The target is the chemotaxis protein CheW from Desulfobacterales.

Target sequence: MIQFVTFKIDDLLFGIDVLKVREINRVLEITEVQHSPAHIRGLVNLRGQVVTIFDMGIRLGLKQRSISEESHNIVLKREPVGLLVDAIGDVVQTDEDSIEQPPANASGIESDFMAGVVRQNDELILILSTDKILNDKTLTKPGNGKK

Starting binder sequence: MSSTDKLFDAMLEAAPEFAEVIEEFAELVYEGGVDVDLVVFLFLSRLMRSGKDEELERLIDEAREAIEDEEEYEELYEALDEFWDEWAERRRRQ

Backbone model:
Amino acid sequence: MIQFVTFKIDDLLFGIDVLKVREINRVLEITEVQHSPAHIRGLVNLRGQVVTIFDMGIRLGLKQRSISEESHNIVLKREPVGLLVDAIGDVVQTDEDSIEQPPANASGIESDFMAGVVRQNDELILILSTDKILNDKTLTKPGNGKK
Amino acid sequence: MSSTDKLFDAMLEAAPEFAEVIEEFAELVYEGGVDVDLVVFLFLSRLMRSGKDEELERLIDEAREAIEDEEEYEELYEALDEFWDEWAERRRRQ
């Protein structure tokens, strides 16, 4: 059995492995950083630790997120990075054998970040790989951080 | 009794109708290595989204009592304060 923290970006429901999550908090004041890659919304100070905030809309090839009362920051374990999302959902438990391959044309979303798809309770959950989200191999080119 | 054990007792006492969800969270913490702070946050969030205002109030009160060392559970303490503020705001609208 594997568990996913679910969250919304626009009308889409995503999930990431709960074991990759350090904490979730409501959005803190974000300090913008000049010349950062487009998907980096800025920095926050989380109890004295600097956390880099990824705009998950931009990261996935969607629009920049508008911050609202429902917006949340999902802080990852591997690096001090937070994922800015529109809303937090429930934790979903599924059998690893039930995770389907993502479709080739995944709803206009950057499929490079996808690890699979789960269908549950008439909902489609797009499973993302936190390792791929954090991996900037395609963004290591000098000068701009574009994909 | 550990603060983690007390926190799971608090969840079960506050919302016994969610016992199956609480057992899944216990597996994540005791066997999966997930921080108890995270699962308490997720459970608070579920109670809030489900409109379980009395359960939410009880959990916040009991979780505060279960946390004997605020510095050790700083993240959870901040979350409890945030959920309390949101709960109070909803009460004012009613």

All structures and binding effects here are computational predictions, not experimental measurements.

Q: Binder G32 grazes target L19, while binder R49 lies against target G89 and D90, forming a salt bridge with D90. Does swapping G to I at position 32 and R to L at 49 cost predicted affinity?

A: Yes, a great deal, and no reliable pose emerges. Leucine cannot pair with D90, a plausible cause, though either swap could be responsible.

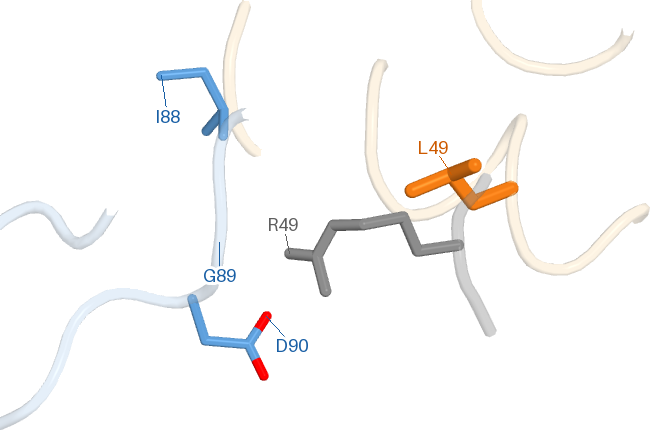
R49L overlaid on the earlier pose near target I88, G89 and D90, with the old side chain gray, the new one orange and target residues blue. In every panel, a dashed line is a polar contact in that particular model; some don't hold up in repeat predictions, and the text doesn't count them.

Q: Binder E27, in helix 2, has no lasting target contact. Could you tell me whether E to R at position 27 tends to improve or spoil predicted binding?

A: It spoils it badly, leaving the pose uncertain. The contacts do not explain why this charge reversal matters.

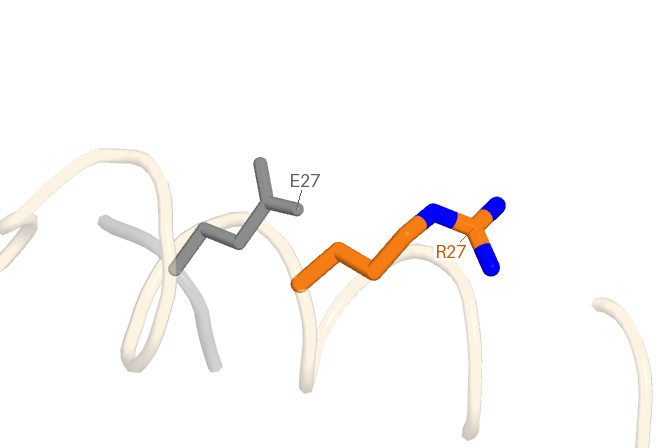
E27R, with no target residue close enough to draw.

Q: Binder E24 brushes target Q93, and binder E86 forms a salt bridge with target R26. Following E to N at position 24 and E to M at 86, how does modelled binding compare?

A: It is better, and this candidate becomes the working design. N24 makes a backbone hydrogen bond with target Q3, while M86 only skims R26. The new bond may outweigh the lost bridge, but neither swap is tested alone.

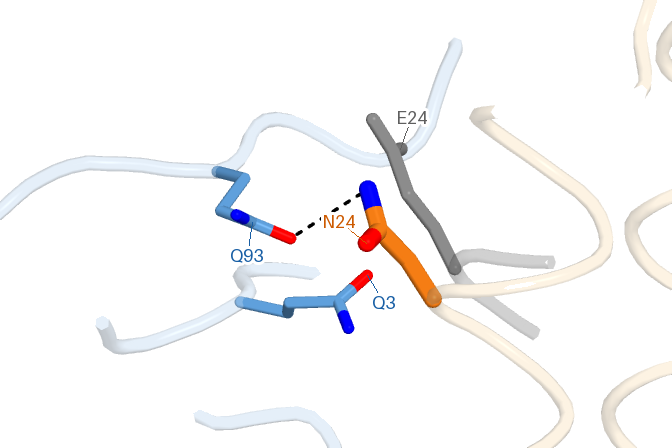
E24N with target Q3 and Q93.

Q: In binder helix 3, L42 rests on target V91 and R46 now just reaches target D90. Would L to Q at position 42 and R to H at 46 be worth keeping for predicted binding?

A: No, it declines steeply, with no dependable pose. Polar glutamine probably suits the greasy valine poorly, though histidine may share the blame.

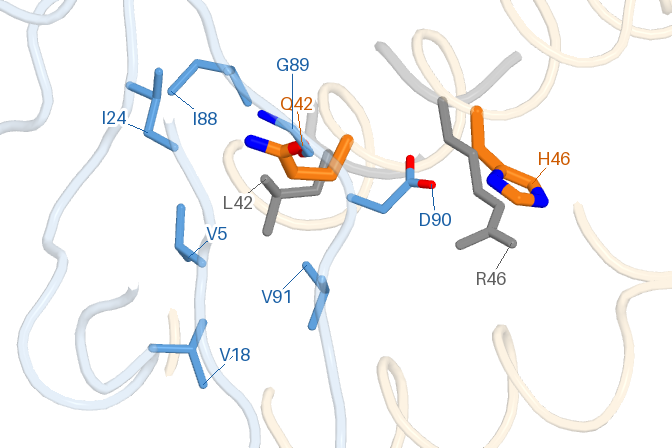
L42Q and R46H overlaid on the earlier pose near target I24, D90 and V91.

Q: Binder L28 touches target Q3 and V18, and binder L42 touches V91. Binder E75 pairs with target R22 and R47 but sits near the like-charged E23. Up, down or flat: predicted binding after L to Q at position 28, L to F at 42 and E to Q at 75?

A: Far down, without a trustworthy pose. Lost hydrophobic contact, added bulk and lost salt bridges are all possible causes.

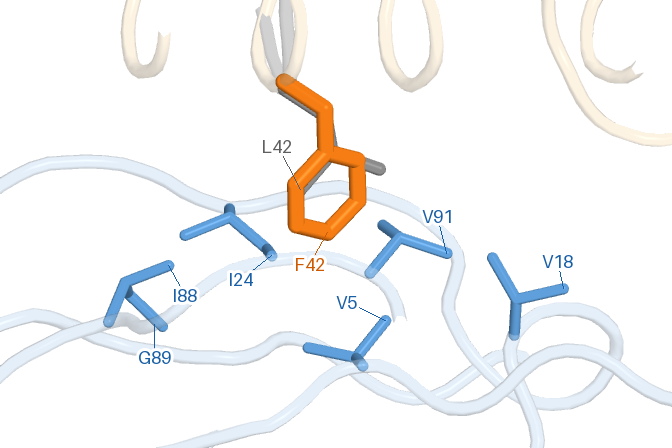
L42F with target V5, I24 and V91.

Q: Binder F25 leans on target V91, and binder E82 lies along target R26 in a salt bridge. Does swapping F to N at position 25 and E to A at 82 cost predicted affinity?

A: Yes, heavily, and the complex cannot be placed with confidence. Removing either the aromatic ring or the charge could account for it.

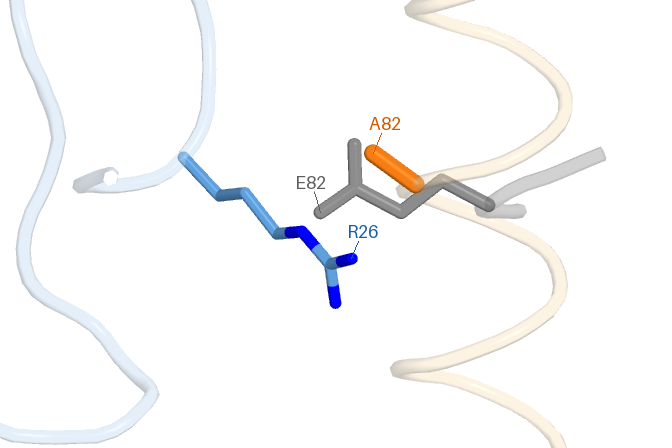
E82A with target R26.

Q: Binder E82 pairs with target R26. Does E to Q at position 82, on its own, tend to improve or spoil predicted binding?

A: It spoils it severely, again with no reliable pose. Glutamine keeps the size but drops the charge, suggesting that R26 needs an acidic partner here.

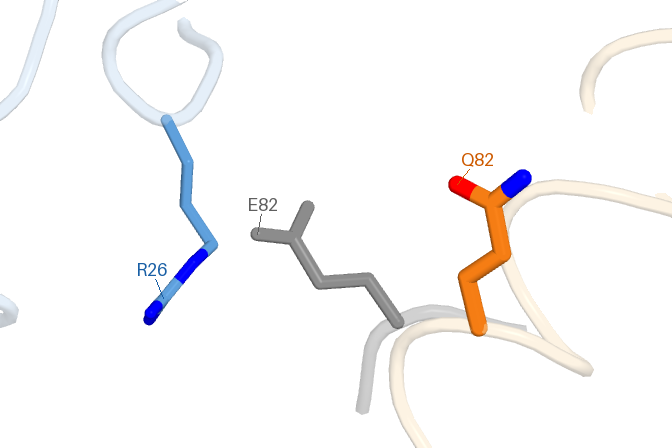
E82Q with target R26.

Q: Binder F41 sits against target I24 and H72. Following F to Q at position 41, how does modelled binding compare with the working design?

A: It is comparable, and the swap is not kept. Q41 touches target E23 and I24 and hydrogen bonds to the I24 backbone. The pose shifts: binder F25 and L42 leave target V91, binder L28 moves onto it, and binder S45 bonds to H72. New polar contacts may offset the lost packing.

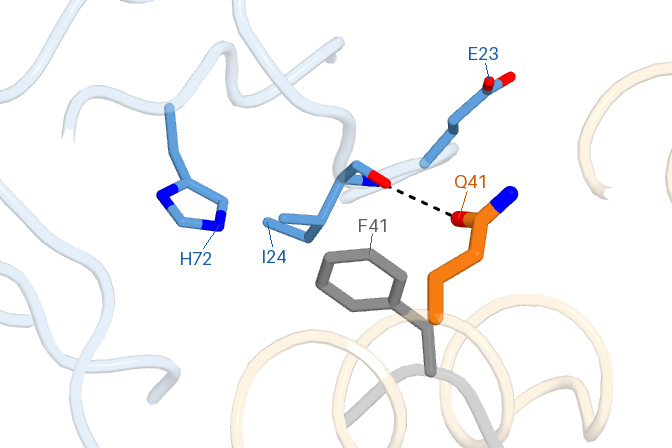
F41Q with target E23, I24 and H72.

Q: Binder L38 covers target V21, E23 and I24, while binder M86 skims target R26. Would L to I at position 38 and M to Y at 86 be worth keeping for predicted binding?

A: No, it falls sharply. Y86 hydrogen bonds to target R26 and E69, but I38 loses I24, and a shift in pose takes binder F25 and L42 off V91. Isoleucine's branching may fit poorly, although tyrosine could also drive the shift.

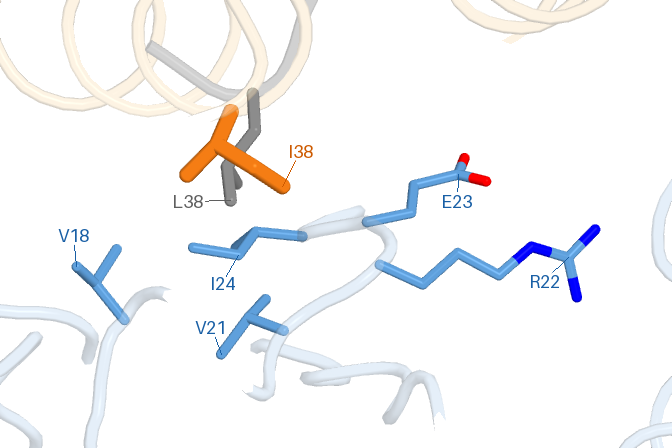
L38I with target V21, E23 and I24.

Q: Binder L42 contacts target V91, and binder E74 contacts target R47. Up, down or flat: predicted binding after L to W at position 42 and E to L at 74?

A: Far down, with the pose unresolved. Tryptophan may be too large for this site, but its effect is not separated from that of L74.

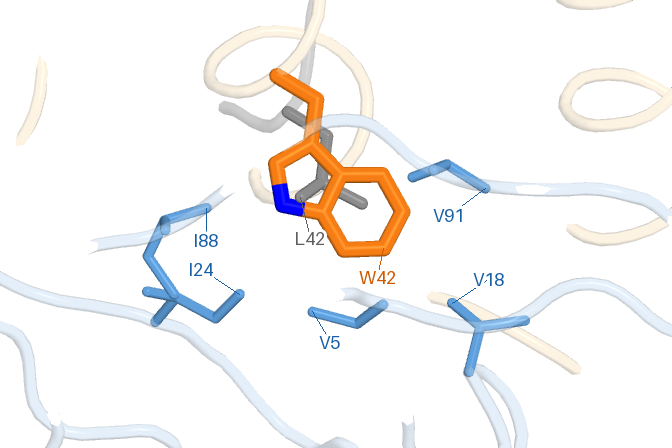
L42W overlaid on the earlier pose near target V5, I24 and V91.

Q: Binder F41 rests against target I24 and H72. Does swapping F to Y at position 41 cost predicted affinity?

A: No, it gains affinity and becomes the working design. Y41 keeps both contacts, reaches target N25 and hydrogen bonds to H72. Binder L42 also picks up target V5, and binder R46 settles against D90. Tyrosine seems to combine phenylalanine's packing with a polar bond, whereas glutamine traded some packing for polar contacts.

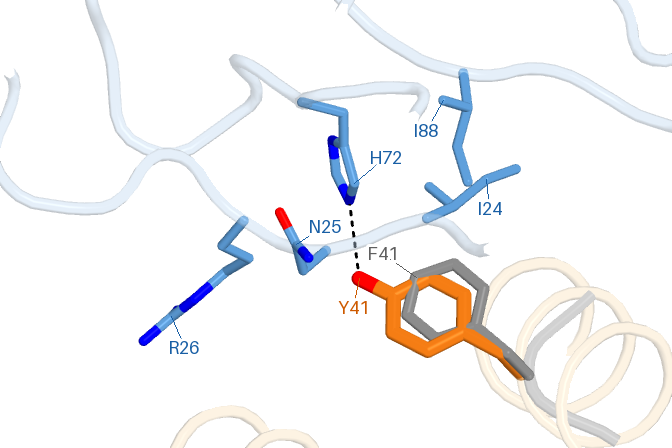
F41Y with target I24, N25 and H72.

Q: Binder G32 grazes target L19, and binder E74 lies against target R47. Do G to E at position 32 and E to Q at 74 tend to improve or spoil predicted binding?

A: They improve it, and both carry forward. E32 packs against L19, Q74 has no lasting contact, and binder N24 gains a hydrogen bond to target Q93. Glutamate may help by offering a carbon chain to L19 and supporting helix 2 better than glycine.

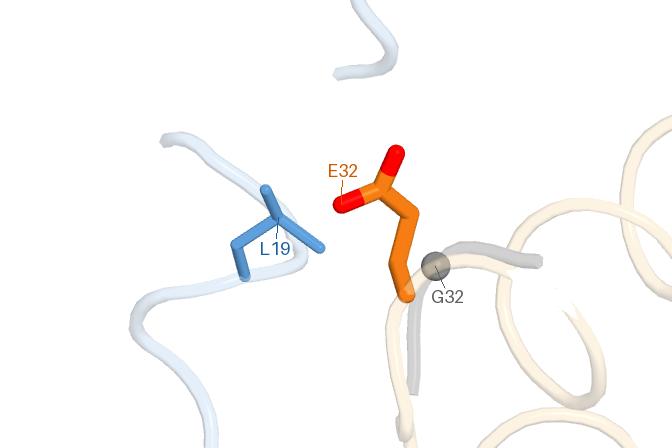
G32E with target L19.

Q: Binder Y41 touches target I24 and hydrogen bonds to H72, while binder R93 has no regular partner. Following Y to F at position 41 and R to Q at 93, how does modelled binding compare?

A: It is much worse. F41 keeps the packing but loses the hydrogen bond, and binder Q93 stays out of contact. Given the previous gain from tyrosine alone, the missing hydroxyl is the likelier cause.

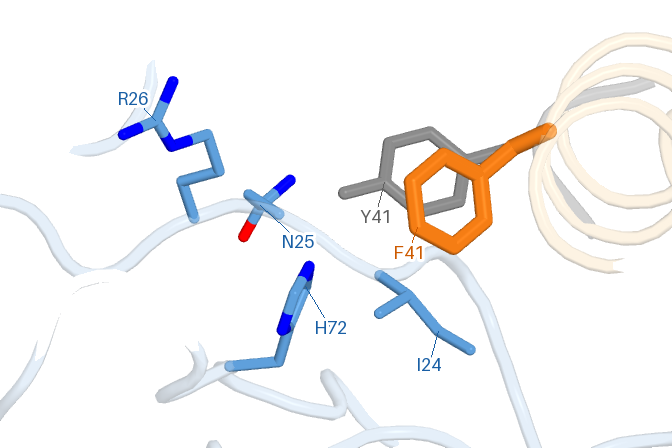
Y41F with target I24 and H72.

Q: Binder R46 pairs with target D90, binder E75 pairs with target R47 but lies near E23, and binder D85 has no steady contact. Would R to K at position 46, E to A at 75 and D to E at 85 be worth keeping for predicted binding?

A: Yes, it improves, and all three enter the working design. K46 keeps the salt bridge, A75 only brushes E23 and R47, and E85 remains free. Binder Q74 and E78 now pack against R47. Relief of repulsion from E23 may contribute, but no swap is isolated.

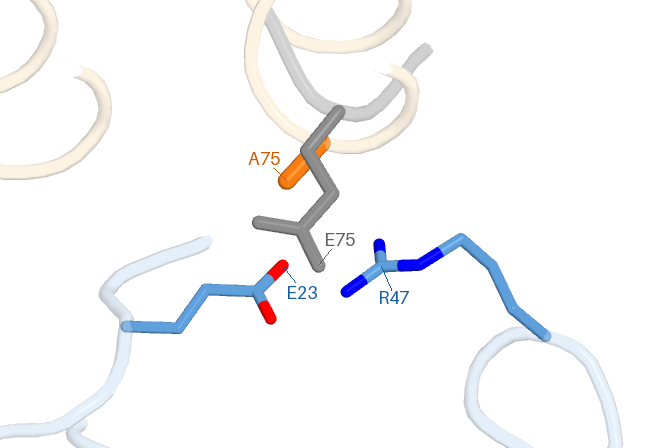
E75A with target E23 and R47.

Q: Binder V34, in a loop, skims target L19, and binder L38 covers target V21, E23 and I24. Up, down or flat: predicted binding after V to A at position 34 and L to F at 38?

A: Far down. A34 still skims L19 and F38 adds target V18, but binder Y41 loses its packing on N25 and H72, and binder L42 loses V5. The bigger ring may displace its neighbours, though A34 could contribute.

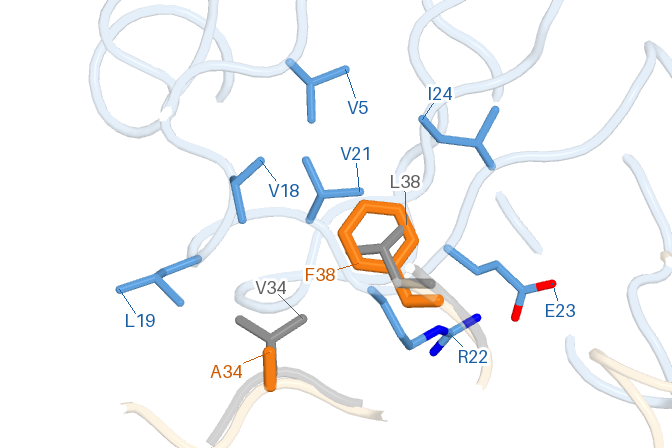
L38F and V34A with target V18, L19, V21 and I24.

Q: Binder F25 touches target V91, binder L42 touches V5, I24 and V91, and binder E78 pairs with R47. Does swapping F to L at position 25, L to A at 42 and E to D at 78 cost predicted affinity?

A: Yes, a large amount. L25 loses contact, A42 hardly reaches V91, and helix 2 loses other contacts with target Q3, V18 and L19. D78 keeps its salt bridge, so the shrunken hydrophobic side chains are the likelier cause.

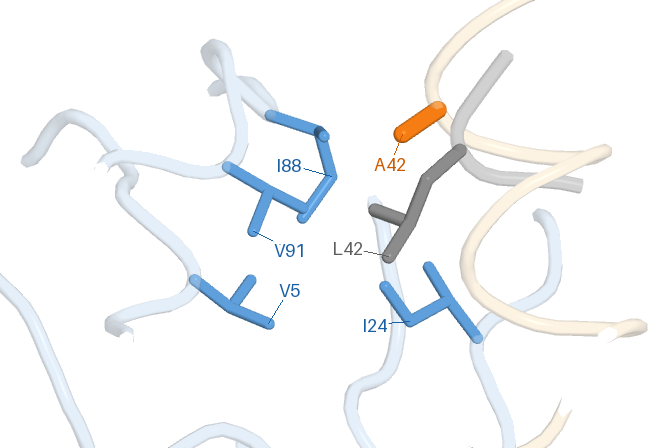
L42A with target V5, I24 and V91.

Q: Binder Q74 rests on target R47. Does Q to E at position 74 tend to improve or spoil predicted binding?

A: It seems to do neither, so Q74 stays. E74 packs on R47 without a salt bridge. This hints that G32E supplied the gain when it was paired with E74Q.

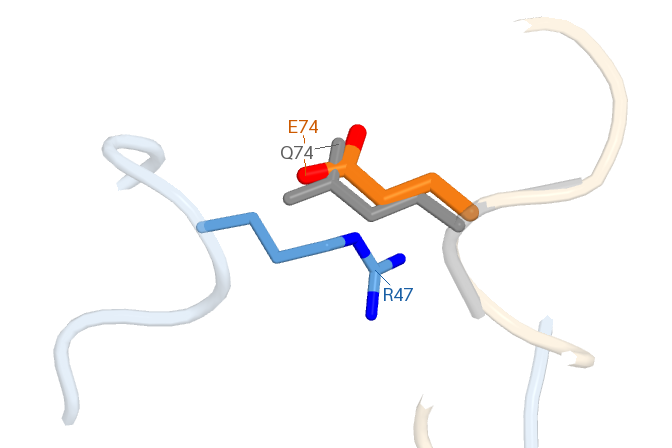
Q74E with target R47.

Q: Binder Q74 and E78 both touch target R47, E78 through a salt bridge. Following Q to R at position 74 and E to D at 78, how does modelled binding compare?

A: It is about the same, and neither is kept. R74 still lies against R47 and the shorter D78 retains the bridge, suggesting some tolerance here.

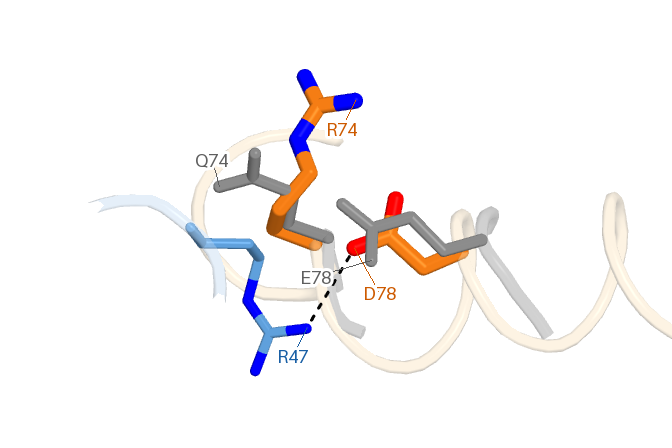
Q74R and E78D with target R47.

The best design overall carries E24N, G32E, F41Y, R46K, E74Q, E75A, D85E and E86M. It is predicted to bind far better than the start, with a confidently modelled interface.

Final binder sequence: MSSTDKLFDAMLEAAPEFAEVIENFAELVYEEGVDVDLVVYLFLSKLMRSGKDEELERLIDEAREAIEDEEEYQALYEALDEFWEMWAERRRRQ

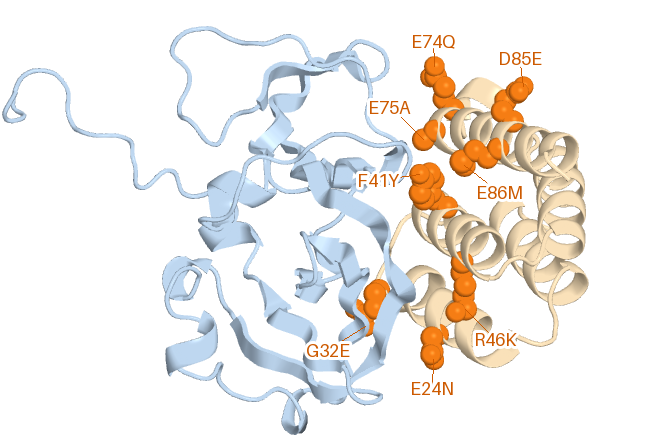
The final complex, with the target pale blue, the binder pale orange and side chains that differ from the start as orange spheres.

The predictions favor a closely fitted hydrophobic center: binder F25, L28, L38 and L42 against target V5, V18, V21, I24 and V91. Every candidate that alters these binder residues fares much worse, though always alongside other swaps. Position 41 favors tyrosine, which packs on target I24 and hydrogen bonds to H72. Nearby, binder N24 bonds to target Q3 and Q93, and binder E32 covers L19.

Around that center, the predictions favor basic residues at binder positions 46 and 49 for target D90, an acid at 78 for R47 and, most clearly, glutamate at 82 for R26. Position 74 accepts glutamine, glutamate or arginine, and alanine at 75 avoids a like charge beside target E23. The changes to avoid are resizing the central hydrophobic residues or making them polar, removing the Y41 hydroxyl, neutralizing E82 and placing arginine at 27.